The target was an ATP-dependent zinc protease from Algiphilus, or possibly one domain of it.

Target sequence: MLCLRRPGGRNRMDQDFKAPVAPVDSILRVGWREWARLPDILHKPVRAKMDTGARTSALAATHIRLRDDQVYFRAVGQGHESHAPLHDERWVTDAGGHRELRPVILTTLEVGGYRAAVEVSLTGRRGLRYRLLVGRSSMAGHFCVDPQASYLLSDS

Starting binder sequence: PGELDIDDMTPEQRERLKEILAGFMKAKREGNEEEMARYRAQYLKLMGIDPSKMTPEEVNDLMEFYYIDYFEQ

The two are predicted to dock like this:
């Protein structure tokens, strides 16, 4: 899509920064929690909170370290070390207002039949009820969250 | 995945979970591997997890993760 900008054009520039709106009928309805897979870094599925209050998805991990442009970590409950290229480092503010600088990886997310590359921050923060939080950057244009539902896309 | 989610537990199941997690962490601090194994088995039974699907290390990670959620801020 090309957006032509002209000096003196009265209304042509007002909305040129807006991306095309994804079709609403292609959006999957999910519960506030779902089973998810991260097949490139985890051997087992993980319960995920579909977290509209978070911008960036988060994965609970220990032994997080950076070496040679790789992030090494142990995702909780997986029984193995994983690694992925460092995609970014990002300040993330948690619900308690504490800021943490987190490594961010790009990895495949699977929820039901939906599969896409998404950004996931890695956090050593304790006290997370759900080991994976799927944030707005992973959901935008693809999911809508039903706060009364759970596990809508799982075989149970 | 038919495993029990902590958010779906009855009050009685939550109290049992707390006892199991606390007992496990005590056993771990004491280096008591036999007691740790007992609490792992109780955890798996409470959660409805098939023991053949998880290693002891994986279960330890989960129990520690949820202990922190219940007992630390």
């Amino acid at each position: 899509m090309l957006c032509l900008r002209r000096p003196g054009g009265r209304n042509r520039m007002d909305q040129d920064f807006k991306a095309p709106v994804a079709p609403v009928d292609s959006i999957l309805r999910v519960g506030w929690r779902e089973w998810a897979r991260l097949p490139d870094i985890l051997h087992k599925p993980v319960r995920a909170k579909m977290d509209t209050g978070a911008r960036t998805s988060a994965l609970a991990a220990t032994h997080i370290r950076l070496r040679d442009d790789q992030v090494y970590f142990r995702a909780v409950g997986q029984g193995h070390e994983s690694h992925a290229p460092l995609h970014d480092e990002r300040w993330v503010t948690d619900a308690g207002g504490h800021r943490e600088l987190r490594p961010v990886i790009l990895t495949t997310l699977e929820v039901g039949g939906y599969r896409a590359a998404v950004e996931v921050s890695l956090t050593g923060r304790r006290g997370l009820r759900y080991r994976l939080l799927v944030g707005r950057s992973s959901m935008a244009g693809h999911f809508c969250v039903d706060p009364q539902a759970s596990y809508l896309l799982s075989d149970s | 995945p038919g495993e029990l989610d902590i958010d779906d537990m009855t009050p009685e199941q939550r109290e049992r979970l707390k006892e199991i997690l606390a007992g496990f962490m005590k056993a771990k601090r004491e280096g008591n591997e036999e007691e740790m194994a007992r609490y792992r088995a109780q955890y798996l039974k409470l959660m409805g997890i098939d023991p053949s699907k998880m290693t002891p290390e994986e279960v330890n990670d989960l129990m520690e993760f949820y202990y922190i959620d219940y007992f630390e801020q």

All structures and binding effects described here were predicted by computation, and none was measured.

## Step 1: Glu58Thr

Applied to the starting binder, the first reference, Glu58Thr was predicted to be strongly detrimental to binding. In the binder's third helix, Glu58 had formed a salt bridge with target Lys44 and rested against the target loop of Gly77, Gln78 and Gly79. The variant could not be placed reliably on the target, so its contacts were unknown. Threonine is short, uncharged and poorly suited to helices, any of which might have mattered.

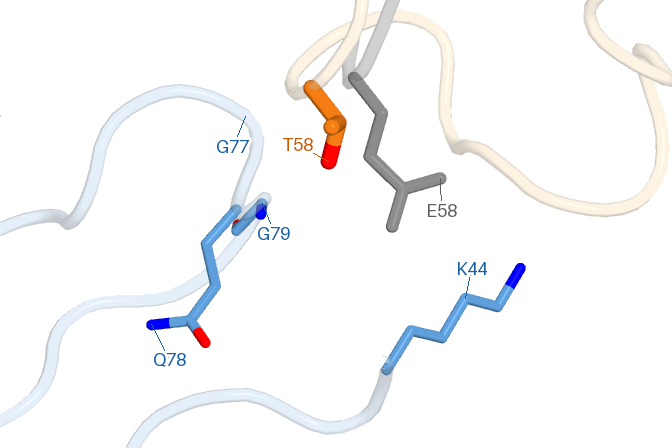
Glu58Thr, with the old side chain in gray, the new one in orange, and target Lys44, Gly77, Gln78 and Gly79 in blue. Dashes in these pictures mark polar contacts in a single prediction; the discussion ignores those that don't recur across predictions.

## Step 2: Asp5Phe and Tyr66Arg

Asp5Phe and Tyr66Arg together sent predicted binding down against the reference. Asp5, in the binder's N-terminal loop, had made salt bridges with target Arg33 and Arg47 and hydrogen bonds to target Tyr130 and Tyr151. Binder Tyr66, in the third helix, had only grazed target Arg129 and Arg131. No dependable model of the new complex emerged. Removing an acid and adding a positive charge near arginines could each have hurt, but their effects could not be separated.

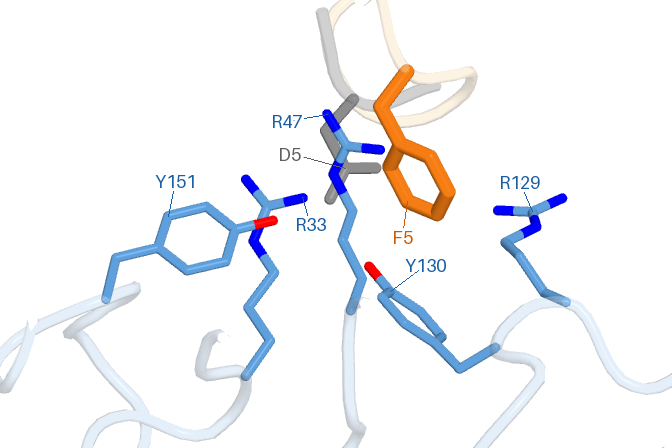
Asp5Phe, shown with target Arg33, Arg47, Arg129, Tyr130 and Tyr151.

## Step 3: Glu3Pro

With Glu3Pro, the binder's predicted affinity fell sharply. Glu3, in the N-terminal loop, had held target Arg47 through both a salt bridge and a backbone hydrogen bond. The variant's position on the target was uncertain. Proline removes the charge, lacks an amide hydrogen and restricts the backbone, so it may have disturbed both interactions at once.

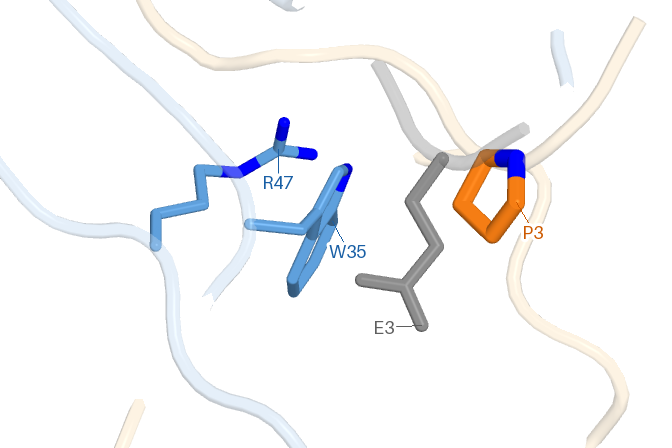
Glu3Pro, overlaid on the reference pose, with target Trp35 and Arg47.

## Step 4: Ile6Val and Met54Tyr

The pair Ile6Val and Met54Tyr seemed, in the prediction, to help binding. In the binder's N-terminal loop, Val6 lay against target Arg129 as isoleucine had. In the loop before the third helix, Met54 had hardly reached target Gly77, whereas Tyr54 leaned on target Lys44. Elsewhere, binder Pro1 gained contact with target Pro45, and binder Glu3 lost its salt bridge to target Arg47.

An aromatic ring can lie well along the hydrocarbon part of a lysine, which offers one explanation, but neither edit was tested alone. Both were carried forward in the new reference.

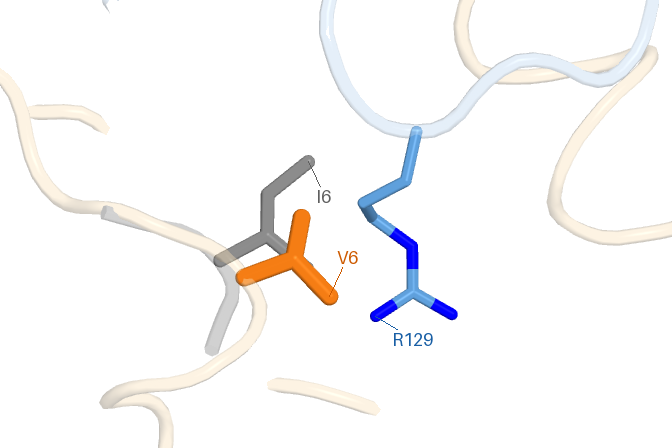
Ile6Val beside target Arg129.

## Step 5: Asp8Phe

The Asp8Phe variant's computed affinity decreased. Asp8, in the binder's N-terminal loop, had formed a salt bridge with target Arg33, while phenylalanine settled against that arginine and target Trp32. Binder Pro1 lost its packing with target Pro45, as did binder Val6 and Asp69 with target Arg129. The ring's new contacts apparently did not repay these losses and the missing charge pair.

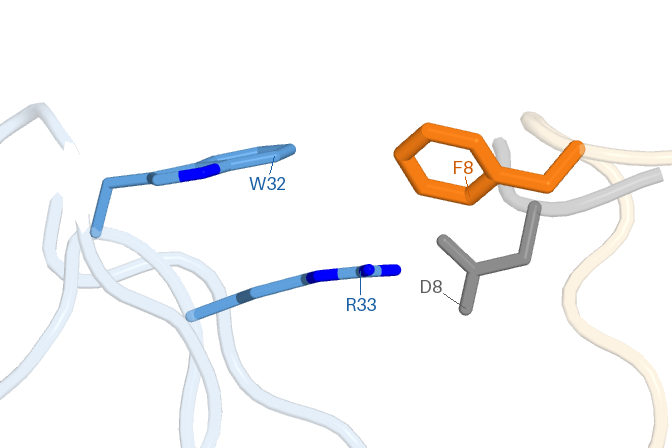
Asp8Phe with target Trp32 and Arg33.

## Step 6: Asp5Leu

Asp5Leu was predicted to be highly detrimental to binding, and the variant had no trustworthy placement on the target. Leucine resembles aspartate in shape, but its side chain cannot form salt bridges with target Arg33 and Arg47 or hydrogen bonds with target Tyr130 and Tyr151. Unlike step 2, this edit isolated binder position 5, and it suggested that the carboxylate itself was important.

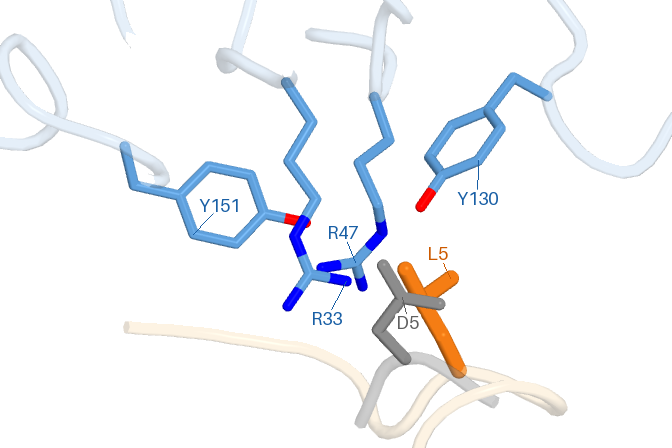
Asp5Leu with target Arg33, Arg47, Tyr130 and Tyr151.

## Step 7: Glu58Leu

Glu58Leu on the binder brought modelled binding below the reference. Leucine kept the contacts with target Gly77 and Gln78 and added Gly79, but gave up the salt bridge to target Lys44. Binder Ile68 gained contact with target Gly127, while packing was lost between binder Val6 and target Arg129, and between binder Asp61 and target Gly77. Covering the target loop was probably only part of what glutamate contributed.

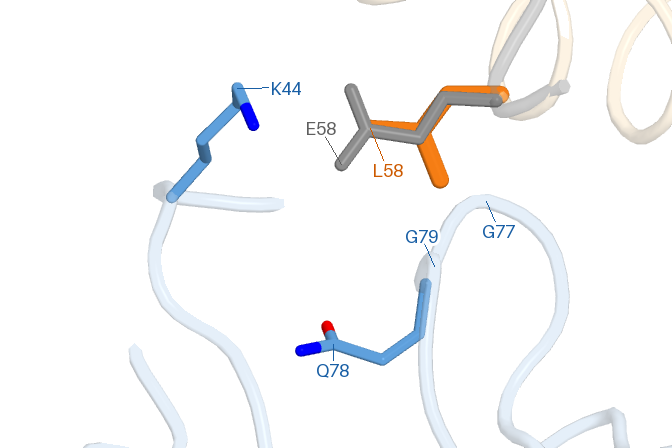
Glu58Leu with target Lys44, Gly77, Gln78 and Gly79.

## Step 8: Tyr70Phe

With Tyr70Phe, predicted affinity rose, and the variant became the reference. The edit removed a hydroxyl from the binder's third helix, at a position where neither residue touched the target consistently. The only contact change was the loss of the hydrogen bond from binder Asp5 to target Tyr151, so the contacts did not explain the gain.

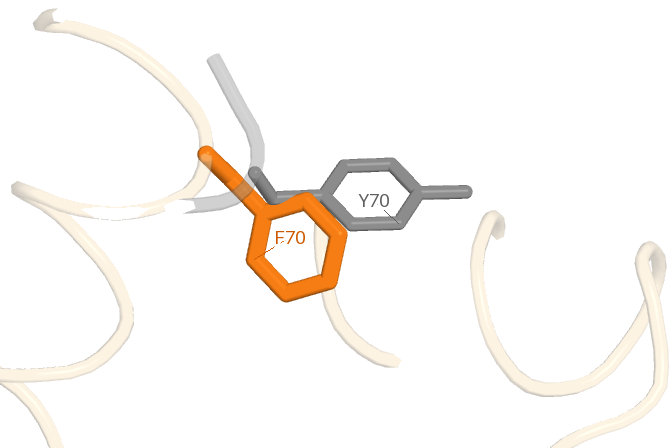
Tyr70Phe, with no target residue near enough to be drawn.

## Step 9: Asp61Glu

Asp61Glu seemed to help binding in the model and was kept in the new reference. In the binder's third helix, Asp61 had formed a salt bridge with target Arg74 and hydrogen bonds to the backbone of target Gly77 and Gly79. Glutamate preserved these and added a hydrogen bond to the backbone of target Gln78, although the earlier packing against Gly77 was not seen in this model.

Consecutive backbone amides in a loop can cradle a carboxylate. The extra methylene plausibly let the acid sit better in such a site while still reaching the arginine.

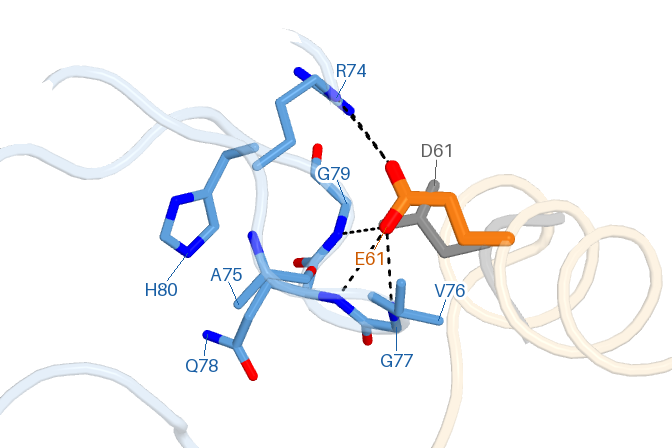
Asp61Glu with the target segment from Arg74 to His80.

## Step 10: Glu58Asp

The Glu58Asp variant's predicted affinity decreased greatly. Aspartate retained the salt bridge with target Lys44, but exchanged packing against target Gly77 and Gln78 for a hydrogen bond to the backbone of Gly79. Nearby, binder Lys53 lost its backbone hydrogen bond to target Lys44, and binder Glu57 lost both its salt bridge with target Arg74 and its contact with target Gly79.

The shorter acid may have kept its partner at its neighbours' expense. Taken with threonine and leucine, it suggested that position 58 needed glutamate's length as well as its charge.

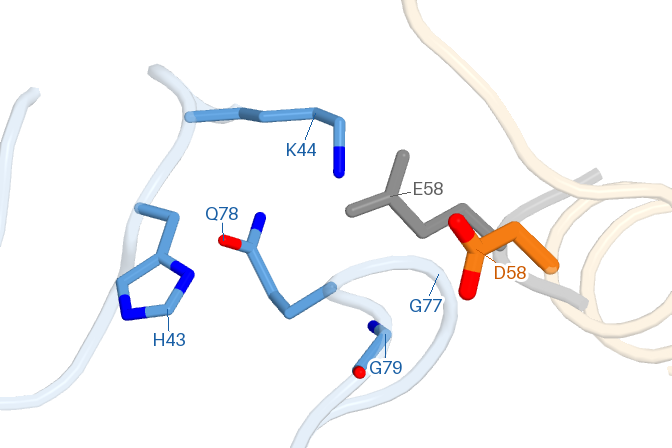
Glu58Asp with target His43, Lys44, Gly77, Gln78 and Gly79.

## Step 11: Val6Glu

Applied to the reference, Val6Glu was predicted to be very harmful to binding. Like valine, glutamate lay against target Arg129, and it added a salt bridge to it. However, binder Asp69 lost its own bridge to that arginine, binder Glu57 left target Gly79, and binder Pro1 traded target Pro45 for Ser156. Since binder Asp7 and Asp69 had already paired with Arg129, another acid may simply have competed with them.

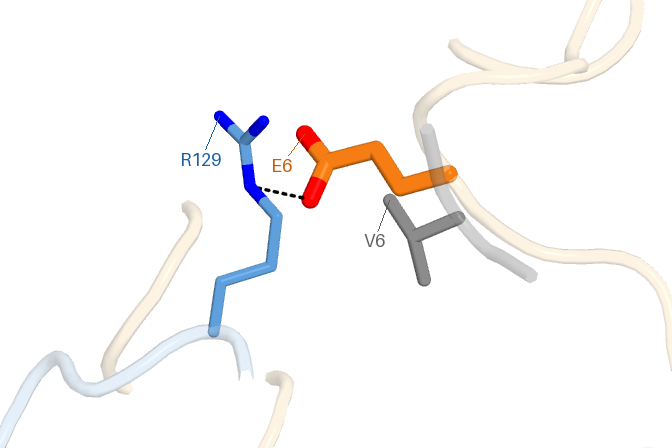
Val6Glu beside target Arg129.

## Step 12: Glu72Tyr

Glu72Tyr left predicted binding about level with the reference and was not carried forward. In the binder's C-terminal tail, both the old and the new side chain only brushed target Arg126. So marginal a contact probably explained why a large change in chemistry made so little difference.

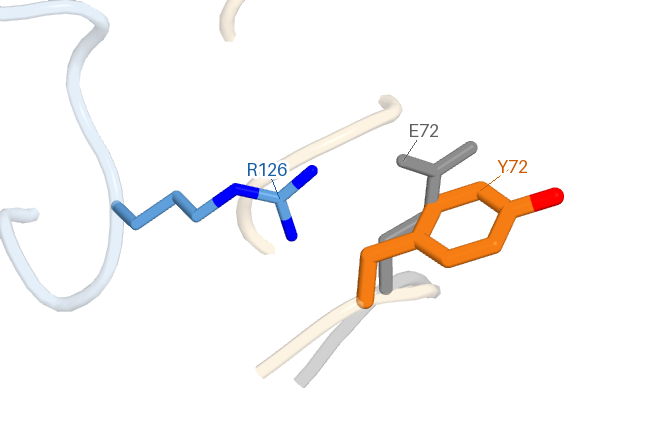
Glu72Tyr near target Arg126.

## Step 13: Leu62Tyr

With Leu62Tyr, computed affinity fell steeply. From the binder's third helix, Leu62 had touched target Gly77 and Arg131. Tyrosine kept both contacts and added a hydrogen bond to Arg131. Binder Asp5 regained its hydrogen bond to target Tyr151, while the salt bridge from binder Glu3 to target Arg47, which came and went between models, was lost. These changes did not account for so large a drop, though the ring may have been too bulky for the site.

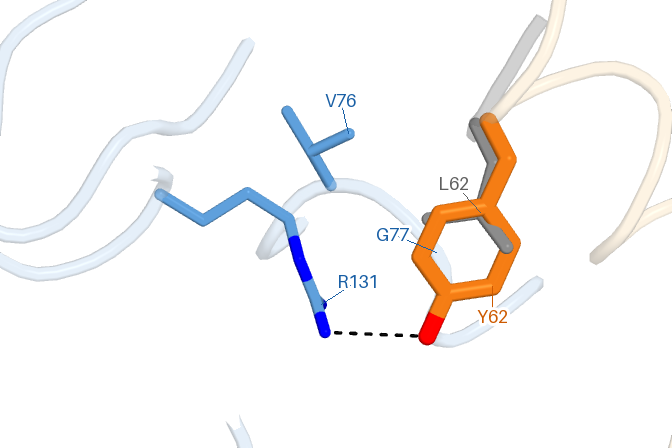
Leu62Tyr with target Val76, Gly77 and Arg131.

## Step 14: Gln73Leu

Gln73Leu seemed to hurt binding in the prediction. Glutamine, at the binder's C-terminus, had made no lasting contact with the target. Leucine reached target Gly127, while binder Glu3 again lost its bridge to target Arg47. The cause was unclear, since that bridge had also disappeared in the favourable step 4.

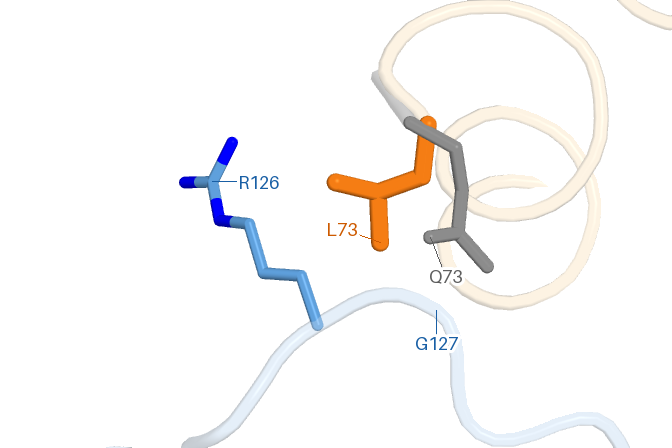
Gln73Leu with target Arg126 and Gly127.

## Step 15: Ile68Ala

The Ile68Ala variant's predicted affinity increased, making it the new reference. Near the end of the binder's third helix, alanine still touched target Arg126, as isoleucine had. Neighbouring binder Asp69 gained contact with target Leu128, and the bridge from binder Glu3 to target Arg47 was lost. Alanine is small and favours helices, so it may have steadied this turn or let it settle closer to the target loop.

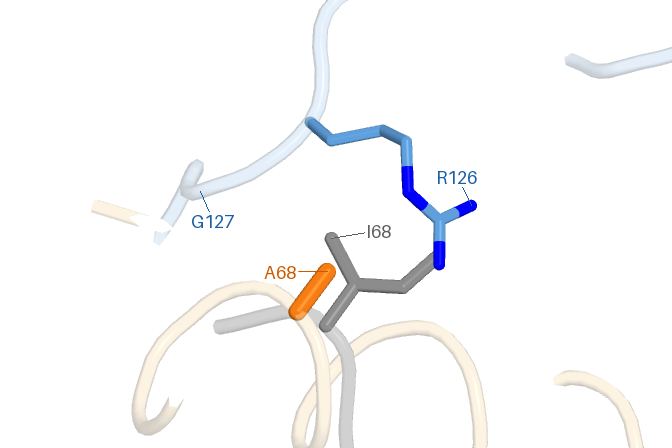
Ile68Ala with target Arg126 and Gly127.

## Step 16: Asp7Tyr

Asp7Tyr was predicted to be severely detrimental to binding. In the binder's N-terminal loop, Asp7 had touched target Trp32, formed a salt bridge with target Arg129 and hydrogen-bonded to target Tyr130. Tyrosine lay against the same residues but made neither polar interaction. Binder Glu3 regained its bridge to target Arg47, and binder Asp5 its hydrogen bond to target Tyr151, but these apparently could not replace the acid at position 7.

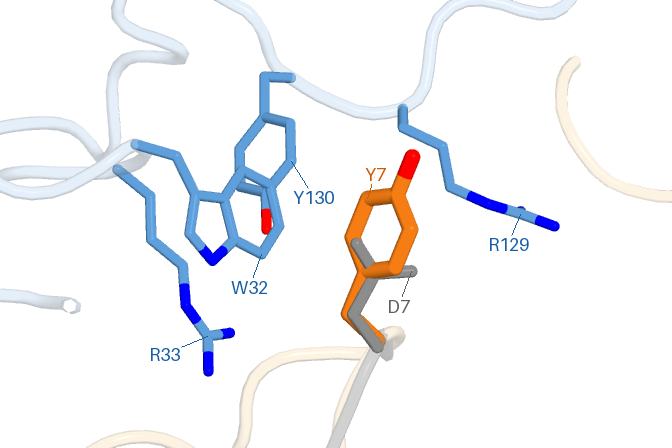
Asp7Tyr with target Trp32, Arg33, Arg129 and Tyr130.

## Step 17: Val6Tyr

Val6Tyr on the binder moved predicted binding down from the reference. Tyrosine kept valine's contact with target Arg129, but binder Phe65 lost its contact with that arginine. Binder Asp69 gained contact with target Gly127, and binder Arg14 no longer sat close to the like charge of Arg129, yet neither change rescued the variant. The large ring may have disturbed how the target arginine fitted among the binder's side chains.

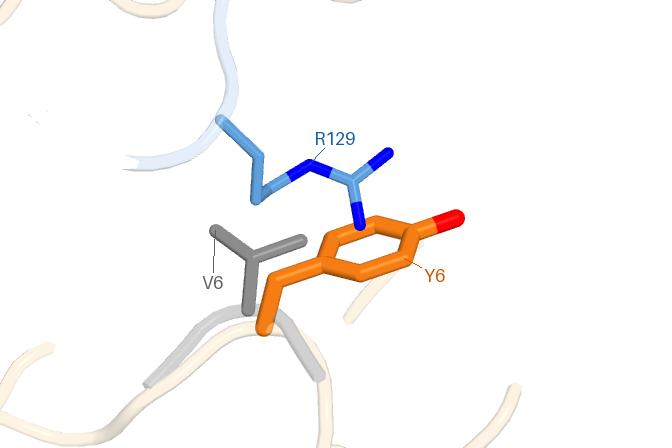
Val6Tyr beside target Arg129.

## Step 18: Asp7Leu and Glu61Asn

With Asp7Leu and Glu61Asn, expected affinity fell by a wide margin. Binder Asp7 had engaged target Trp32, Arg129 and Tyr130, and binder Glu61 had held target Arg74 and the backbone from Gly77 to Gly79. The new complex could not be modelled with confidence. Removing an acid from each of these separate patches probably weakened the interface, although the share of each edit was unknown.

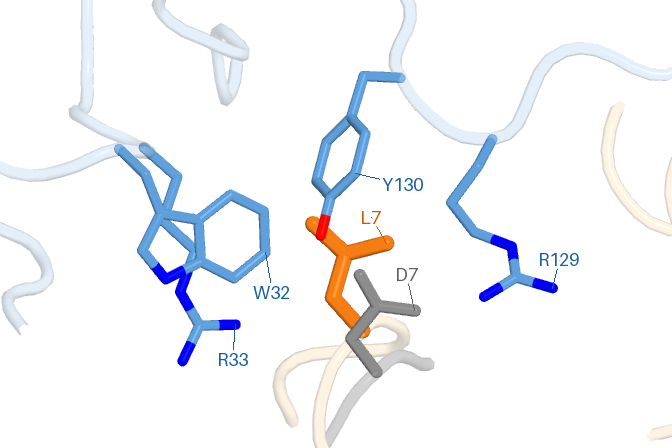
Asp7Leu, overlaid on the reference pose, with target Trp32, Arg33, Arg129 and Tyr130.

## The resulting design

The best design was the reference from step 15, carrying Ile6Val, Met54Tyr, Asp61Glu, Ile68Ala and Tyr70Phe. It was predicted to bind far better than the starting binder, and its interface was modelled with confidence.

Final binder sequence: PGELDVDDMTPEQRERLKEILAGFMKAKREGNEEEMARYRAQYLKLMGIDPSKYTPEEVNELMEFYYADFFEQ

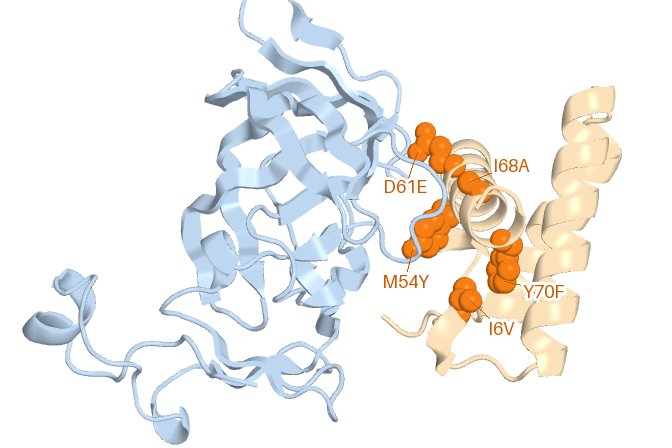
The whole final complex, with the target in pale blue, the binder in pale orange and the side chains changed from the start as orange spheres.

## What this target wants

The predictions favoured precisely placed acids against this arginine-rich surface. In the binder's N-terminal loop, these were Asp5 facing target Arg33 and Arg47, Asp7 facing target Arg129, and Asp8 facing target Arg33, with the backbone of Glu3 bonded to target Arg47. In the third helix, glutamate was preferred to aspartate at both 58 and 61, where it reached target Lys44 and Arg74, respectively, along with the target loop from Gly77 to Gly79.

Around these acids, the models favoured modest nonpolar side chains on the binder: valine at 6, leucine at 62 and alanine at 68. Binder Phe65 lay against target Ala60, Val76 and Leu128 through Arg131 and looked central, although it was never edited. Binder Tyr54 was supported only as part of a pair, and Phe70 helped for no visible reason.

The predictions argued against replacing the binder's key acids with uncharged residues, and against proline at 3, glutamate at 6, tyrosine at 6 or 62, and leucine at 73. An added salt bridge or hydrogen bond did not by itself ensure better predicted binding, particularly when neighbouring contacts were lost in exchange.